Client: Which surface of the target, a bacterial antitoxin, does this antibody Fv cover?

The target sequence is: MALSDKEFNDIIEKFSKLCRKSFSETLRDLCSEAGIEFKLILSGPEKKEILKVLLKKDEFSDLLEDDTKKKIMEWLESKRGGRKKRESD

The starting design is: VH: EVQLVESGGGLVQPGGSLRLSCAASGFDVDDFNIHWVRQAPGKGLEWVASISDGGGSTSYADSVKGRFTISADTSKNTAYLQMNSLRAEDTAVYYCARGPTIYTDDGSYGYLMEYWGQGTLVTVSS VL: DIQMTQSPSSLSASVGDRVTITCRASQSISDFLAWYQQKPGKAPKLLIYSADKLESGVPSRFSGSRSGTDFTLTISSLQPEDFATYYCQQHTSSPPYTFGQGTKVEIK

Here is the predicted structure of the unmutated complex.
Amino acid sequence: MALSDKEFNDIIEKFSKLCRKSFSETLRDLCSEAGIEFKLILSGPEKKEILKVLLKKDEFSDLLEDDTKKKIMEWLESKRGGRKKRESD
Amino acid sequence: EVQLVESGGGLVQPGGSLRLSCAASGFDVDDFNIHWVRQAPGKGLEWVASISDGGGSTSYADSVKGRFTISADTSKNTAYLQMNSLRAEDTAVYYCARGPTIYTDDGSYGYLMEYWGQGTLVTVSS
Amino acid sequence: DIQMTQSPSSLSASVGDRVTITCRASQSISDFLAWYQQKPGKAPKLLIYSADKLESGVPSRFSGSRSGTDFTLTISSLQPEDFATYYCQQHTSSPPYTFGQGTKVEIK
Repeated sequence: MALSDKEFNDIIEKFSKLCRKSFSETLRDLCSEAGIEFKLILSGPEKKEILKVLLKKDEFSDLLEDDTKKKIMEWLESKRGGRKKRESD
Repeated sequence: EVQLVESGGGLVQPGGSLRLSCAASGFDVDDFNIHWVRQAPGKGLEWVASISDGGGSTSYADSVKGRFTISADTSKNTAYLQMNSLRAEDTAVYYCARGPTIYTDDGSYGYLMEYWGQGTLVTVSS
Repeated sequence: DIQMTQSPSSLSASVGDRVTITCRASQSISDFLAWYQQKPGKAPKLLIYSADKLESGVPSRFSGSRSGTDFTLTISSLQPEDFATYYCQQHTSSPPYTFGQGTKVEIK
């Protein structure tokens, strides 16, 4: 059960306002902290890595509603069907 | 390599049901947005349904709301389109496509359909 | 719902010609406009996204532009493999993710 793109966008925007940065500047910094390449074209794995970084920021994570925080944690902990091959990429 | 293979098309009578499959390889189906787009014979492309990465949201064209259901099964790495109460106007080649979400500086976002399957034909006829 | 009006419905051109196809959105879609190429019996292939960004592996003779709600696909020098049907699509977050009706580019 993942965040919708609206929910993800709202979280990034909320953090960007706290930091007084643009949406893209905020994503750039979060990608850097997550150790992933900066880009504005995101899939599920990149969104998850960005959210992991955000949840470690106590000042911001304390501002998240409990339901939102619970949903993020459930998404980050969700399991995949096994056997995917990264090498085939 | 990234690959999407549709199956489950065929001939069905009006009022019938079919389930289309979109088998993914080279990526986890849960990691990307999945879309169904159809094309009636000799006609243009029509978006049908989408499921966002991780199943965070679903959306449907008005013409199929209440009749079609999009889903994904991560254990089978496959997306599905359950089609109920089929009508003649549902006759089409059905494509599945995957893509990421694109964001802009102002917080707007959109969806790309980067990779497409080969399509599967659904014919609804008496 | 956002309507996508594409013109012309078809055109005939020779190899080497400059070809221009237009698409108008019924309301603002910002830059969220994609262009697809489709050949008979094949799936669509993404060419352009975000109005003017070229998808990886697409030849540089393809380009896109925007003026307000008017969008243009240009093929600078038409090649034999470019004879196909082209579709625009709004790709905002607001469904339906509507396609234009298509433009068939035929050999003269």

Consultant: It covers an exposed loop around Leu40 to Ser43 and the neighbouring helices, which present Asp5, Asn9, Phe23, Ser24 and Lys47. All structures and binding outcomes here are computed, and none comes from an assay. Numbering runs sequentially along each chain. HC and LC mark the binder's heavy and light chains, and residues without either label belong to the target.

Client: How does HC Asp105Glu change affinity for the target?

Consultant: It probably raises it, so this becomes the working design. In CDR-H3, HC Asp105 packs against Ser24 and hydrogen-bonds to it. Glutamate keeps the packing but bonds backbone to backbone, while HC Tyr103 loses its hydrogen bond to Asp5. The longer side chain may let the loop sit more comfortably, though the contacts show no obvious gain.

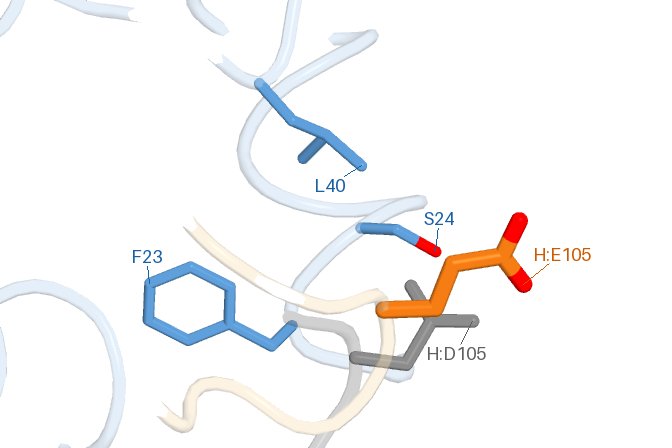
HC Asp105Glu near target Phe23, Ser24 and Leu40, with the old side chain gray, the new one orange and target residues blue. Here and below, any dashes link polar atoms that lie close in one sampled model; a bond that most other predictions lack is treated as absent in the text.

Client: Would HC Pro100Leu be considered an affinity-maturing change?

Consultant: No, it is predicted to erode affinity and is dropped. HC Pro100 in CDR-H3 rests on Ile41, and leucine reaches both Ile41 and Ser43. However, HC Asp53 in CDR-H2 stops packing against Gly44. In this design, the extra reach may not repay that loss or the loss of proline's rigidity.

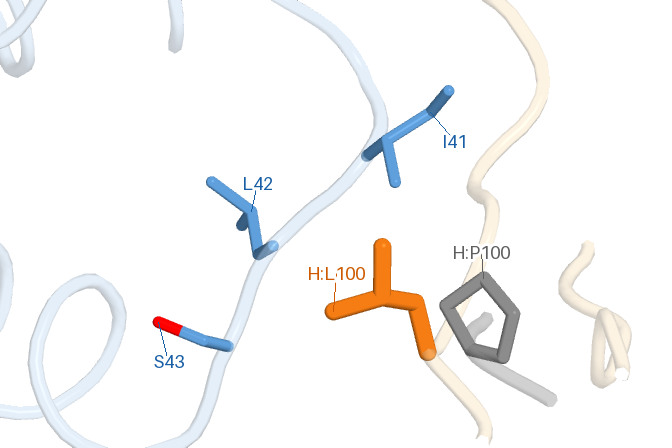
HC Pro100Leu beside target Ile41, Leu42 and Ser43.

Client: Is it correct to say that HC Asp53Gly + HC Tyr111Glu outperforms the working design?

Consultant: No, it is predicted to underperform badly, and neither substitution stays. HC Asp53 had a salt bridge to Lys47 and a hydrogen bond to the Gly44 backbone, while HC Tyr111 in CDR-H3 packed against Asp5 and hydrogen-bonded to it. The variant has no reliable bound structure. Glycine cannot make the salt bridge and glutamate may repel Asp5, but their effects cannot be separated.

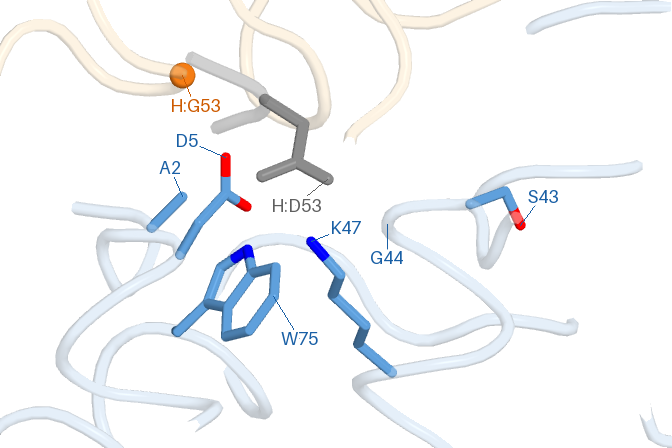
HC Asp53Gly with target Asp5, Gly44 and Lys47.

Client: Give me a call on HC Ile102Ser: keep, cut, or indifferent?

Consultant: Cut; modelled binding worsens sharply. HC Ile102 in CDR-H3 lies against Ile41, pairing two hydrophobic side chains. With serine, no placement on the target is convincing. A small polar residue presumably gives up packing that this particular design relies on.

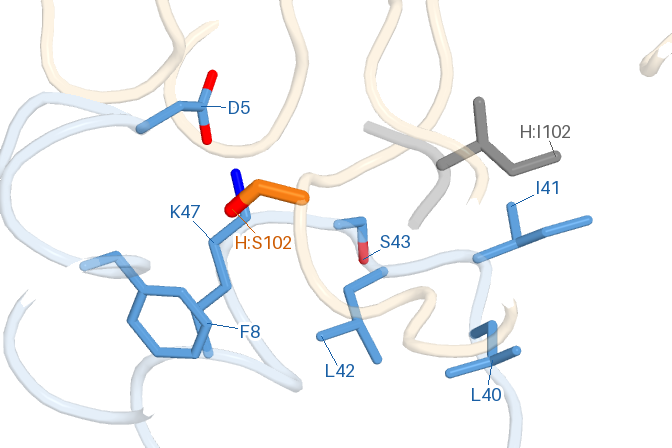
HC Ile102Ser laid onto the earlier design's pose, near target Leu40, Ile41 and Leu42.

Client: Does HC Phe32Asp + HC Ile102Ser make this a weaker binder?

Consultant: No, a stronger one by prediction, and the pair enters the working design. In CDR-H1, HC Asp32 packs against Ser43 as phenylalanine did, while HC Ser102 only grazes Leu40 and Ile41. The binder shifts, and HC Asp53 loses its contacts with Gly44.

Since the serine alone fares so poorly, the aspartate makes the difference in this background. A smaller, polar neighbour for Ser43 may allow a seating that depends less on HC Ile102. What the aspartate would do alone is unknown.

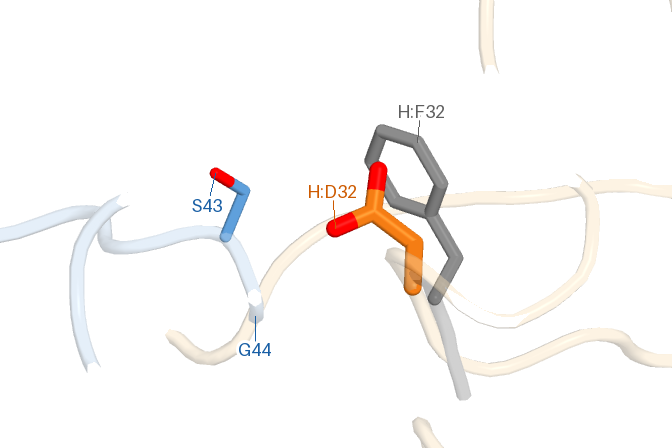
HC Phe32Asp beside target Ser43 and Gly44.

Client: Will HC Gly107Thr let the binder engage the target more strongly?

Consultant: No, much less strongly in the model, so glycine stays. HC Gly107 in CDR-H3 hydrogen-bonds to Asn9 through its backbone, and the threonine variant yields no trustworthy complex. A branched side chain may crowd this close approach or resist a backbone shape that glycine adopts easily.

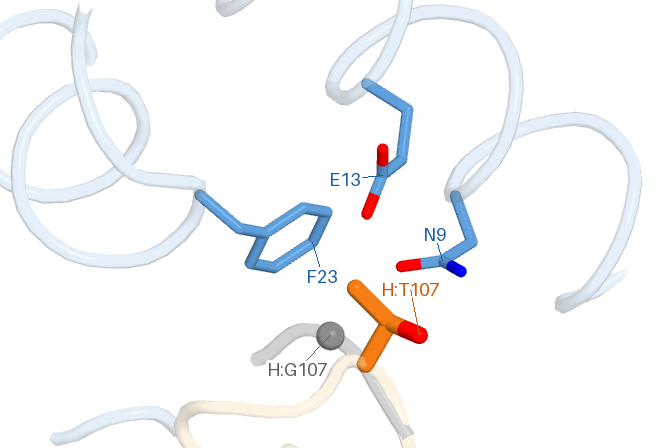
HC Gly107Thr near target Asn9, Glu13 and Phe23.

Client: How does HC Phe27Gly change affinity?

Consultant: It probably lowers it, and the working design stands. Neither residue at this CDR-H1 position makes lasting contact with the target, yet the binder moves. Direct contacts do not explain the result, though the ring may support the loop from within.

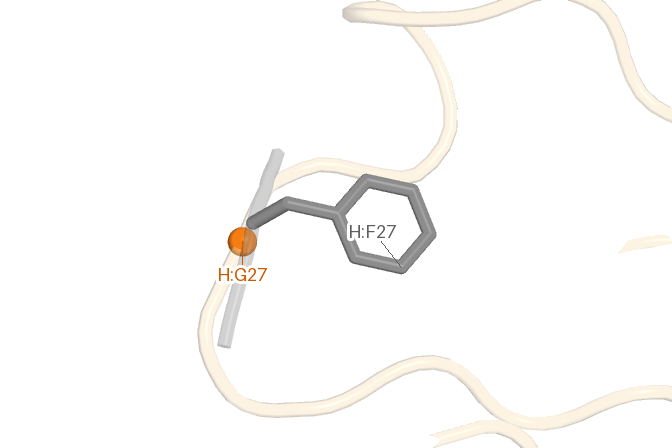
HC Phe27Gly, with no target residue close enough to be drawn.

Client: Would HC Asp53Thr + HC Leu112Tyr count as affinity maturation?

Consultant: No, predicted affinity erodes severely, and both are discarded. HC Asp53 was pairing with Lys47 despite the nearby like charge of Asp5, and HC Leu112 in CDR-H3 only brushed Ile41. The variant's binding position is uncertain. Threonine removes the charge pair and tyrosine adds bulk, so either could be responsible.

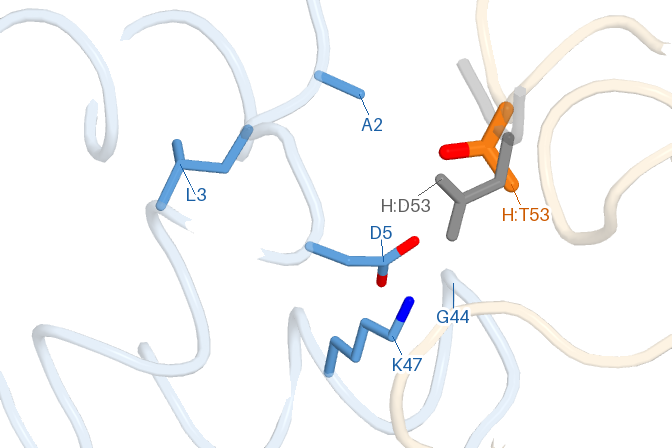
HC Asp53Thr laid onto the earlier design's pose, near target Asp5, Gly44 and Lys47.

Client: Is it fair to say that HC Glu105Ala + HC Gly107Leu outperforms the working design?

Consultant: No, its computed binding falls far short, so neither is kept. HC Glu105 was holding Ser24 through both backbone and side chain, and HC Gly107 was bonded to Asn9. No dependable complex emerges. Alanine cannot make the side-chain bond, and leucine may cause the same trouble as threonine in place of the glycine, but neither is isolated here.

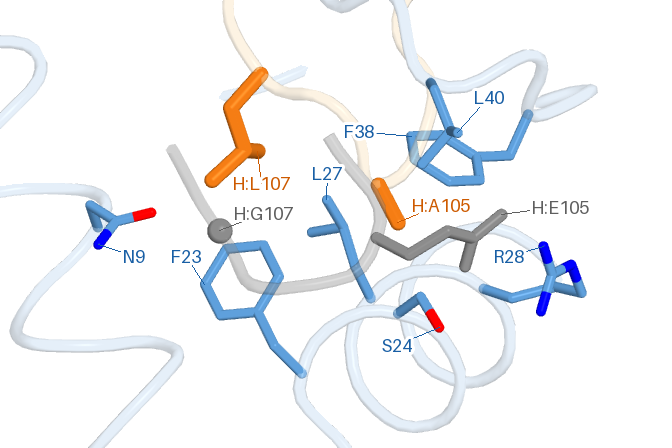
HC Glu105Ala + HC Gly107Leu laid onto the earlier design's pose, near target Asn9, Ser24 and Arg28.

Client: What is your call on HC Gly107Asn + HC Tyr109Asn?

Consultant: Cut; binding is expected to be much worse. Alongside the glycine's bond to Asn9, HC Tyr109 in CDR-H3 covered Asp5 and Lys6 and hydrogen-bonded to the Lys6 backbone. The model cannot place this variant with any certainty. Asparagine offers hydrogen bonds but lacks tyrosine's broad face, and losing the glycine could be enough by itself.

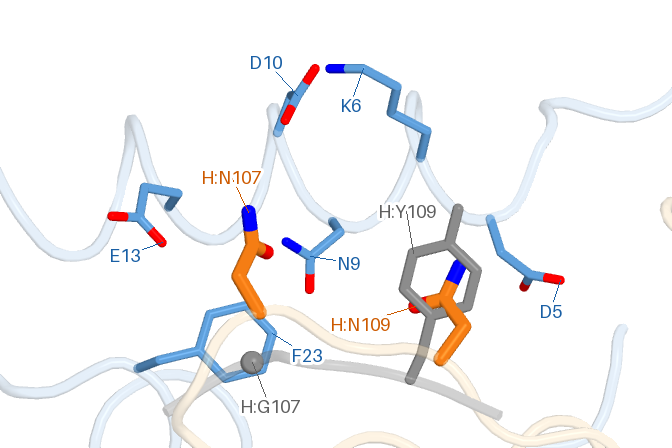
HC Gly107Asn + HC Tyr109Asn laid onto the earlier design's pose, near target Asp5, Lys6 and Asn9.

Client: Does HC Ser102Asn + HC Tyr103Leu weaken the binder?

Consultant: Yes, it is predicted to be far weaker and is set aside. HC Ser102 had little contact to lose, but HC Tyr103 in CDR-H3 nestled among Phe8, Phe23, Leu40 and Leu42, with a backbone bond to Leu40. The variant has no well-defined docking. Leucine is hydrophobic but may be too short and the wrong shape for that pocket, although the asparagine could also contribute.

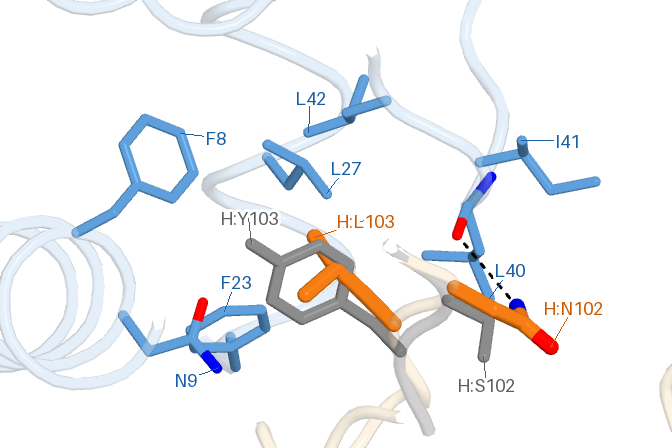
HC Ser102Asn + HC Tyr103Leu near target Phe8, Phe23, Leu40 and Leu42.

Client: Will HC Met113Ile + LC Lys53Asn let it engage more strongly?

Consultant: Yes, more strongly according to the prediction, and both join the working design. Neither HC Met113 nor its replacement in CDR-H3 holds a steady target contact. In CDR-L2, LC Asn53 just reaches Leu40, where lysine had no regular contact.

The larger changes lie elsewhere. HC Tyr103 gains packing with Phe38, and HC Asp53 trades its Lys47 salt bridge for packing on Ser4 and a bond to the Asp5 backbone. That suggests an indirect adjustment of the fit, which cannot be credited to either substitution alone.

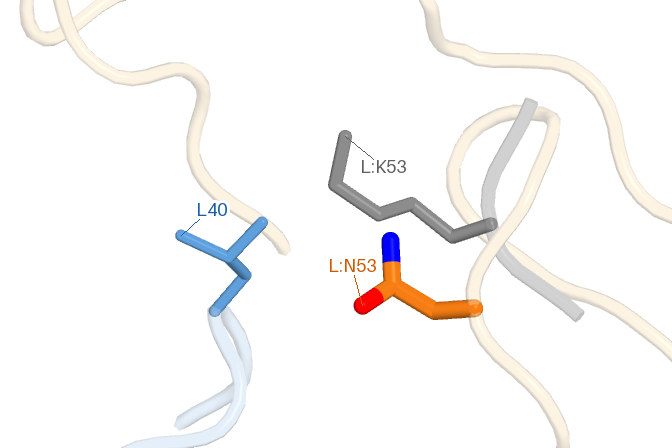
LC Lys53Asn beside target Leu40.

Client: What does HC Tyr103Asp do to affinity?

Consultant: It probably lowers it a great deal, so tyrosine stays. The ring now sits against Phe23, Leu27, Phe38 and Leu42, and aspartate leaves no credible bound arrangement. A short, charged group would probably leave this hydrophobic pocket unfilled and be costly to bury.

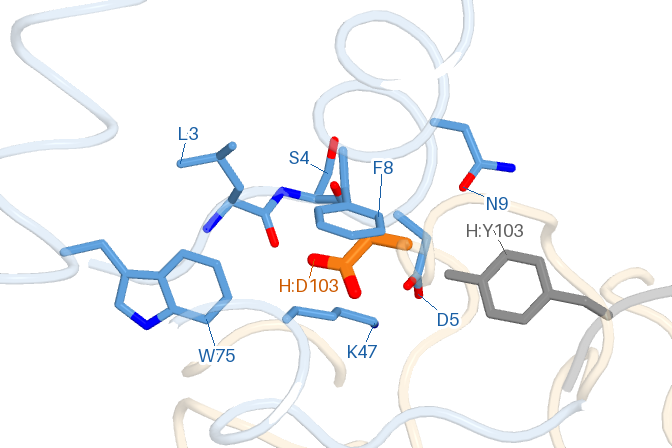
HC Tyr103Asp laid onto the earlier design's pose, with target Asp5, Phe8 and Asn9.

Client: Would HC Tyr103Arg + HC Tyr109Lys mature affinity?

Consultant: No, modelled affinity drops steeply, and the pair is rejected. One tyrosine filled the hydrophobic pocket and the other lay on Asp5, while the variant's position is unresolved. Lysine might seem a good partner for Asp5, but any benefit is invisible here. Arginine brings charge to a pocket that appears to prefer an aromatic ring, though both substitutions could do harm.

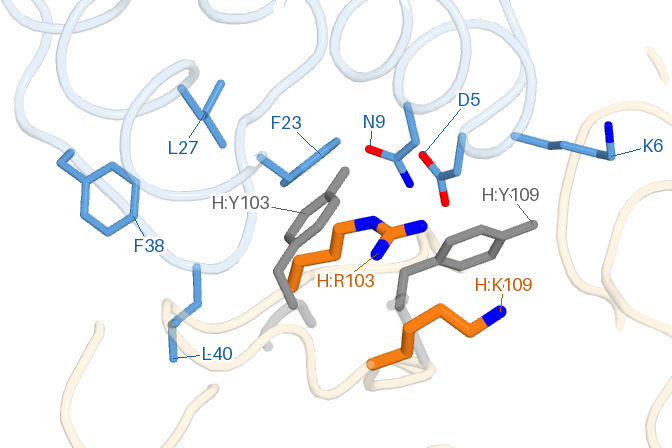
HC Tyr103Arg + HC Tyr109Lys near target Asp5, Phe23, Leu27 and Phe38.

Client: Is it correct that HC Thr101Tyr outperforms the working design?

Consultant: No, it is expected to underperform by a wide margin and is not adopted. HC Thr101 in CDR-H3 hydrogen-bonds to Asp5 and Lys47, and pairs its backbone with Leu42. With tyrosine, the model finds no secure fit. The hydroxyl survives, but on a large ring that probably cannot fit where threonine bridges those two charges.

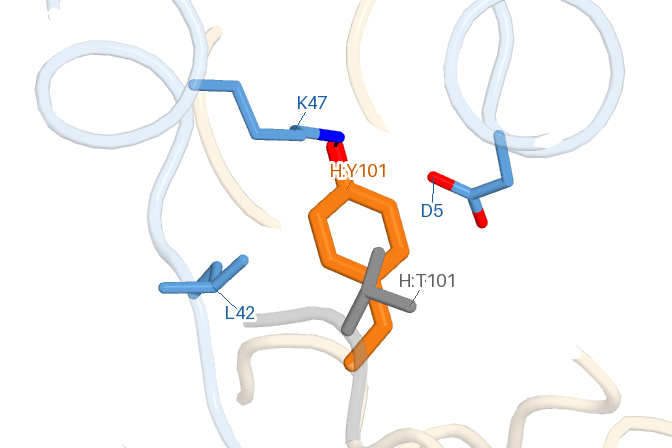
HC Thr101Tyr with target Asp5, Leu42 and Lys47.

Client: Keep or cut HC Asp31Phe + HC Tyr103Asn?

Consultant: Cut; predicted binding is far worse. HC Asp31 in CDR-H1 had a salt bridge to Lys48 and a hydrogen bond to Trp75, while HC Tyr103 occupied its pocket. The variant cannot be positioned reliably. Phenylalanine can make neither polar contact, and asparagine lacks the ring, so the loss may come from either site or both.

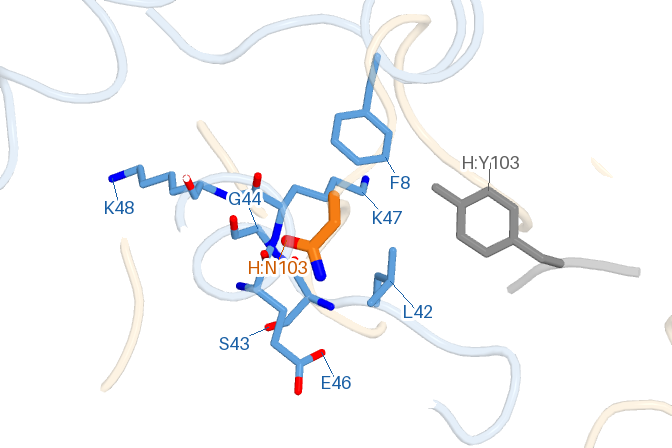
HC Tyr103Asn laid onto the earlier design's pose, with target Phe8, Leu42 and Lys47.

Client: Does HC Pro100Leu, on the present working design, make a weaker binder?

Consultant: No, this time it is predicted to make a stronger one, and it is kept. Proline packs on Ile41 and Leu42, whereas leucine packs on Ile41 and Ser43. HC Gly107 regains its backbone bond to Asn9, and HC Asp53 loses its bond to the Asp5 backbone.

Leucine touches the same residues as it did earlier, so the reversal probably reflects its surroundings. HC Ser102 may leave more room around Ile41, and the Gly44 packing that leucine cost before had already gone when the binder shifted. Several positions have changed, so these remain inferences.

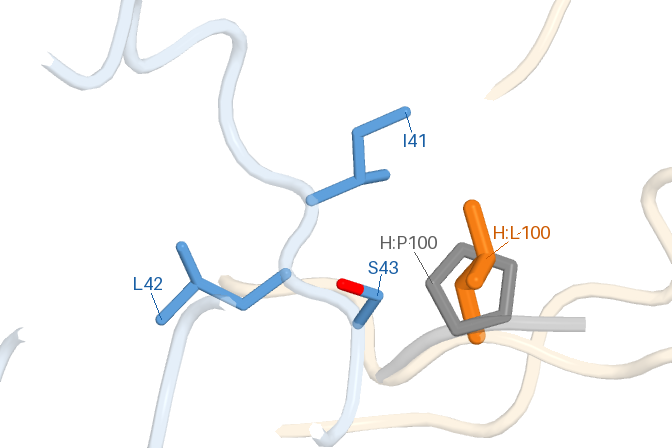
HC Pro100Leu with target Ile41, Leu42 and Ser43.

Client: Which design comes out best overall?

Consultant: That last one, carrying HC Phe32Asp + HC Pro100Leu + HC Ile102Ser + HC Asp105Glu + HC Met113Ile + LC Lys53Asn. It is predicted to bind far better than the start, with a confidently modelled interface.

Its sequence is: VH: EVQLVESGGGLVQPGGSLRLSCAASGFDVDDDNIHWVRQAPGKGLEWVASISDGGGSTSYADSVKGRFTISADTSKNTAYLQMNSLRAEDTAVYYCARGLTSYTEDGSYGYLIEYWGQGTLVTVSS VL: DIQMTQSPSSLSASVGDRVTITCRASQSISDFLAWYQQKPGKAPKLLIYSADNLESGVPSRFSGSRSGTDFTLTISSLQPEDFATYYCQQHTSSPPYTFGQGTKVEIK

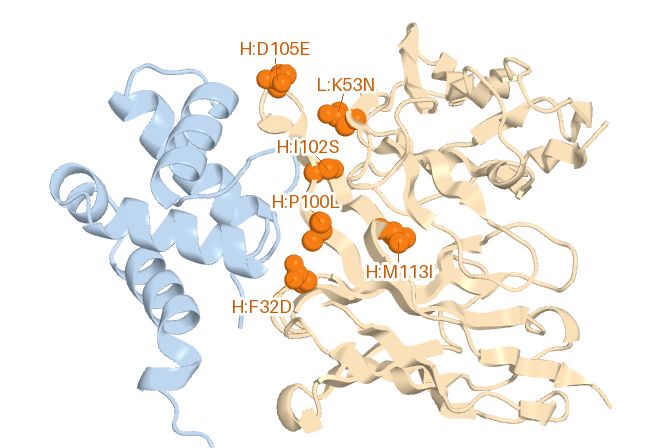
The whole final complex, with the target pale blue, the binder pale orange and side chains that differ from the start as orange spheres.

Client: So what does this target want from a binder?

Consultant: The predictions favor a CDR-H3 that pairs its backbone with Leu40 and Leu42 and sets HC Tyr103 against Phe23, Leu27, Phe38 and Leu42. They favor a small hydroxyl residue, HC Thr101, between Asp5 and Lys47, and HC Gly107 beside Asn9. HC Tyr109 and HC Tyr111 cover the helix around Asp5, though neither was changed alone.

Around that core, the favored design uses acidic side chains. HC Glu105 bonds to Ser24 and now forms a salt bridge with Arg28, HC Asp31 meets Lys48 and Trp75, and HC Asp32 bonds to the Gly44 backbone. HC Leu100 and the framework's LC Tyr49 supply hydrophobic cover for Ile41.

The predictions argue against charged or smaller replacements for HC Tyr103, bulk at HC Thr101, a side chain at HC Gly107, and stripping the ring from HC Phe27. Replacing HC Asp53 also fares poorly, though only in pairs. Near Ile41 and Ser43, they favor judging substitutions in combination, since HC Ser102 and HC Leu100 each appear in an improved design only alongside other changes.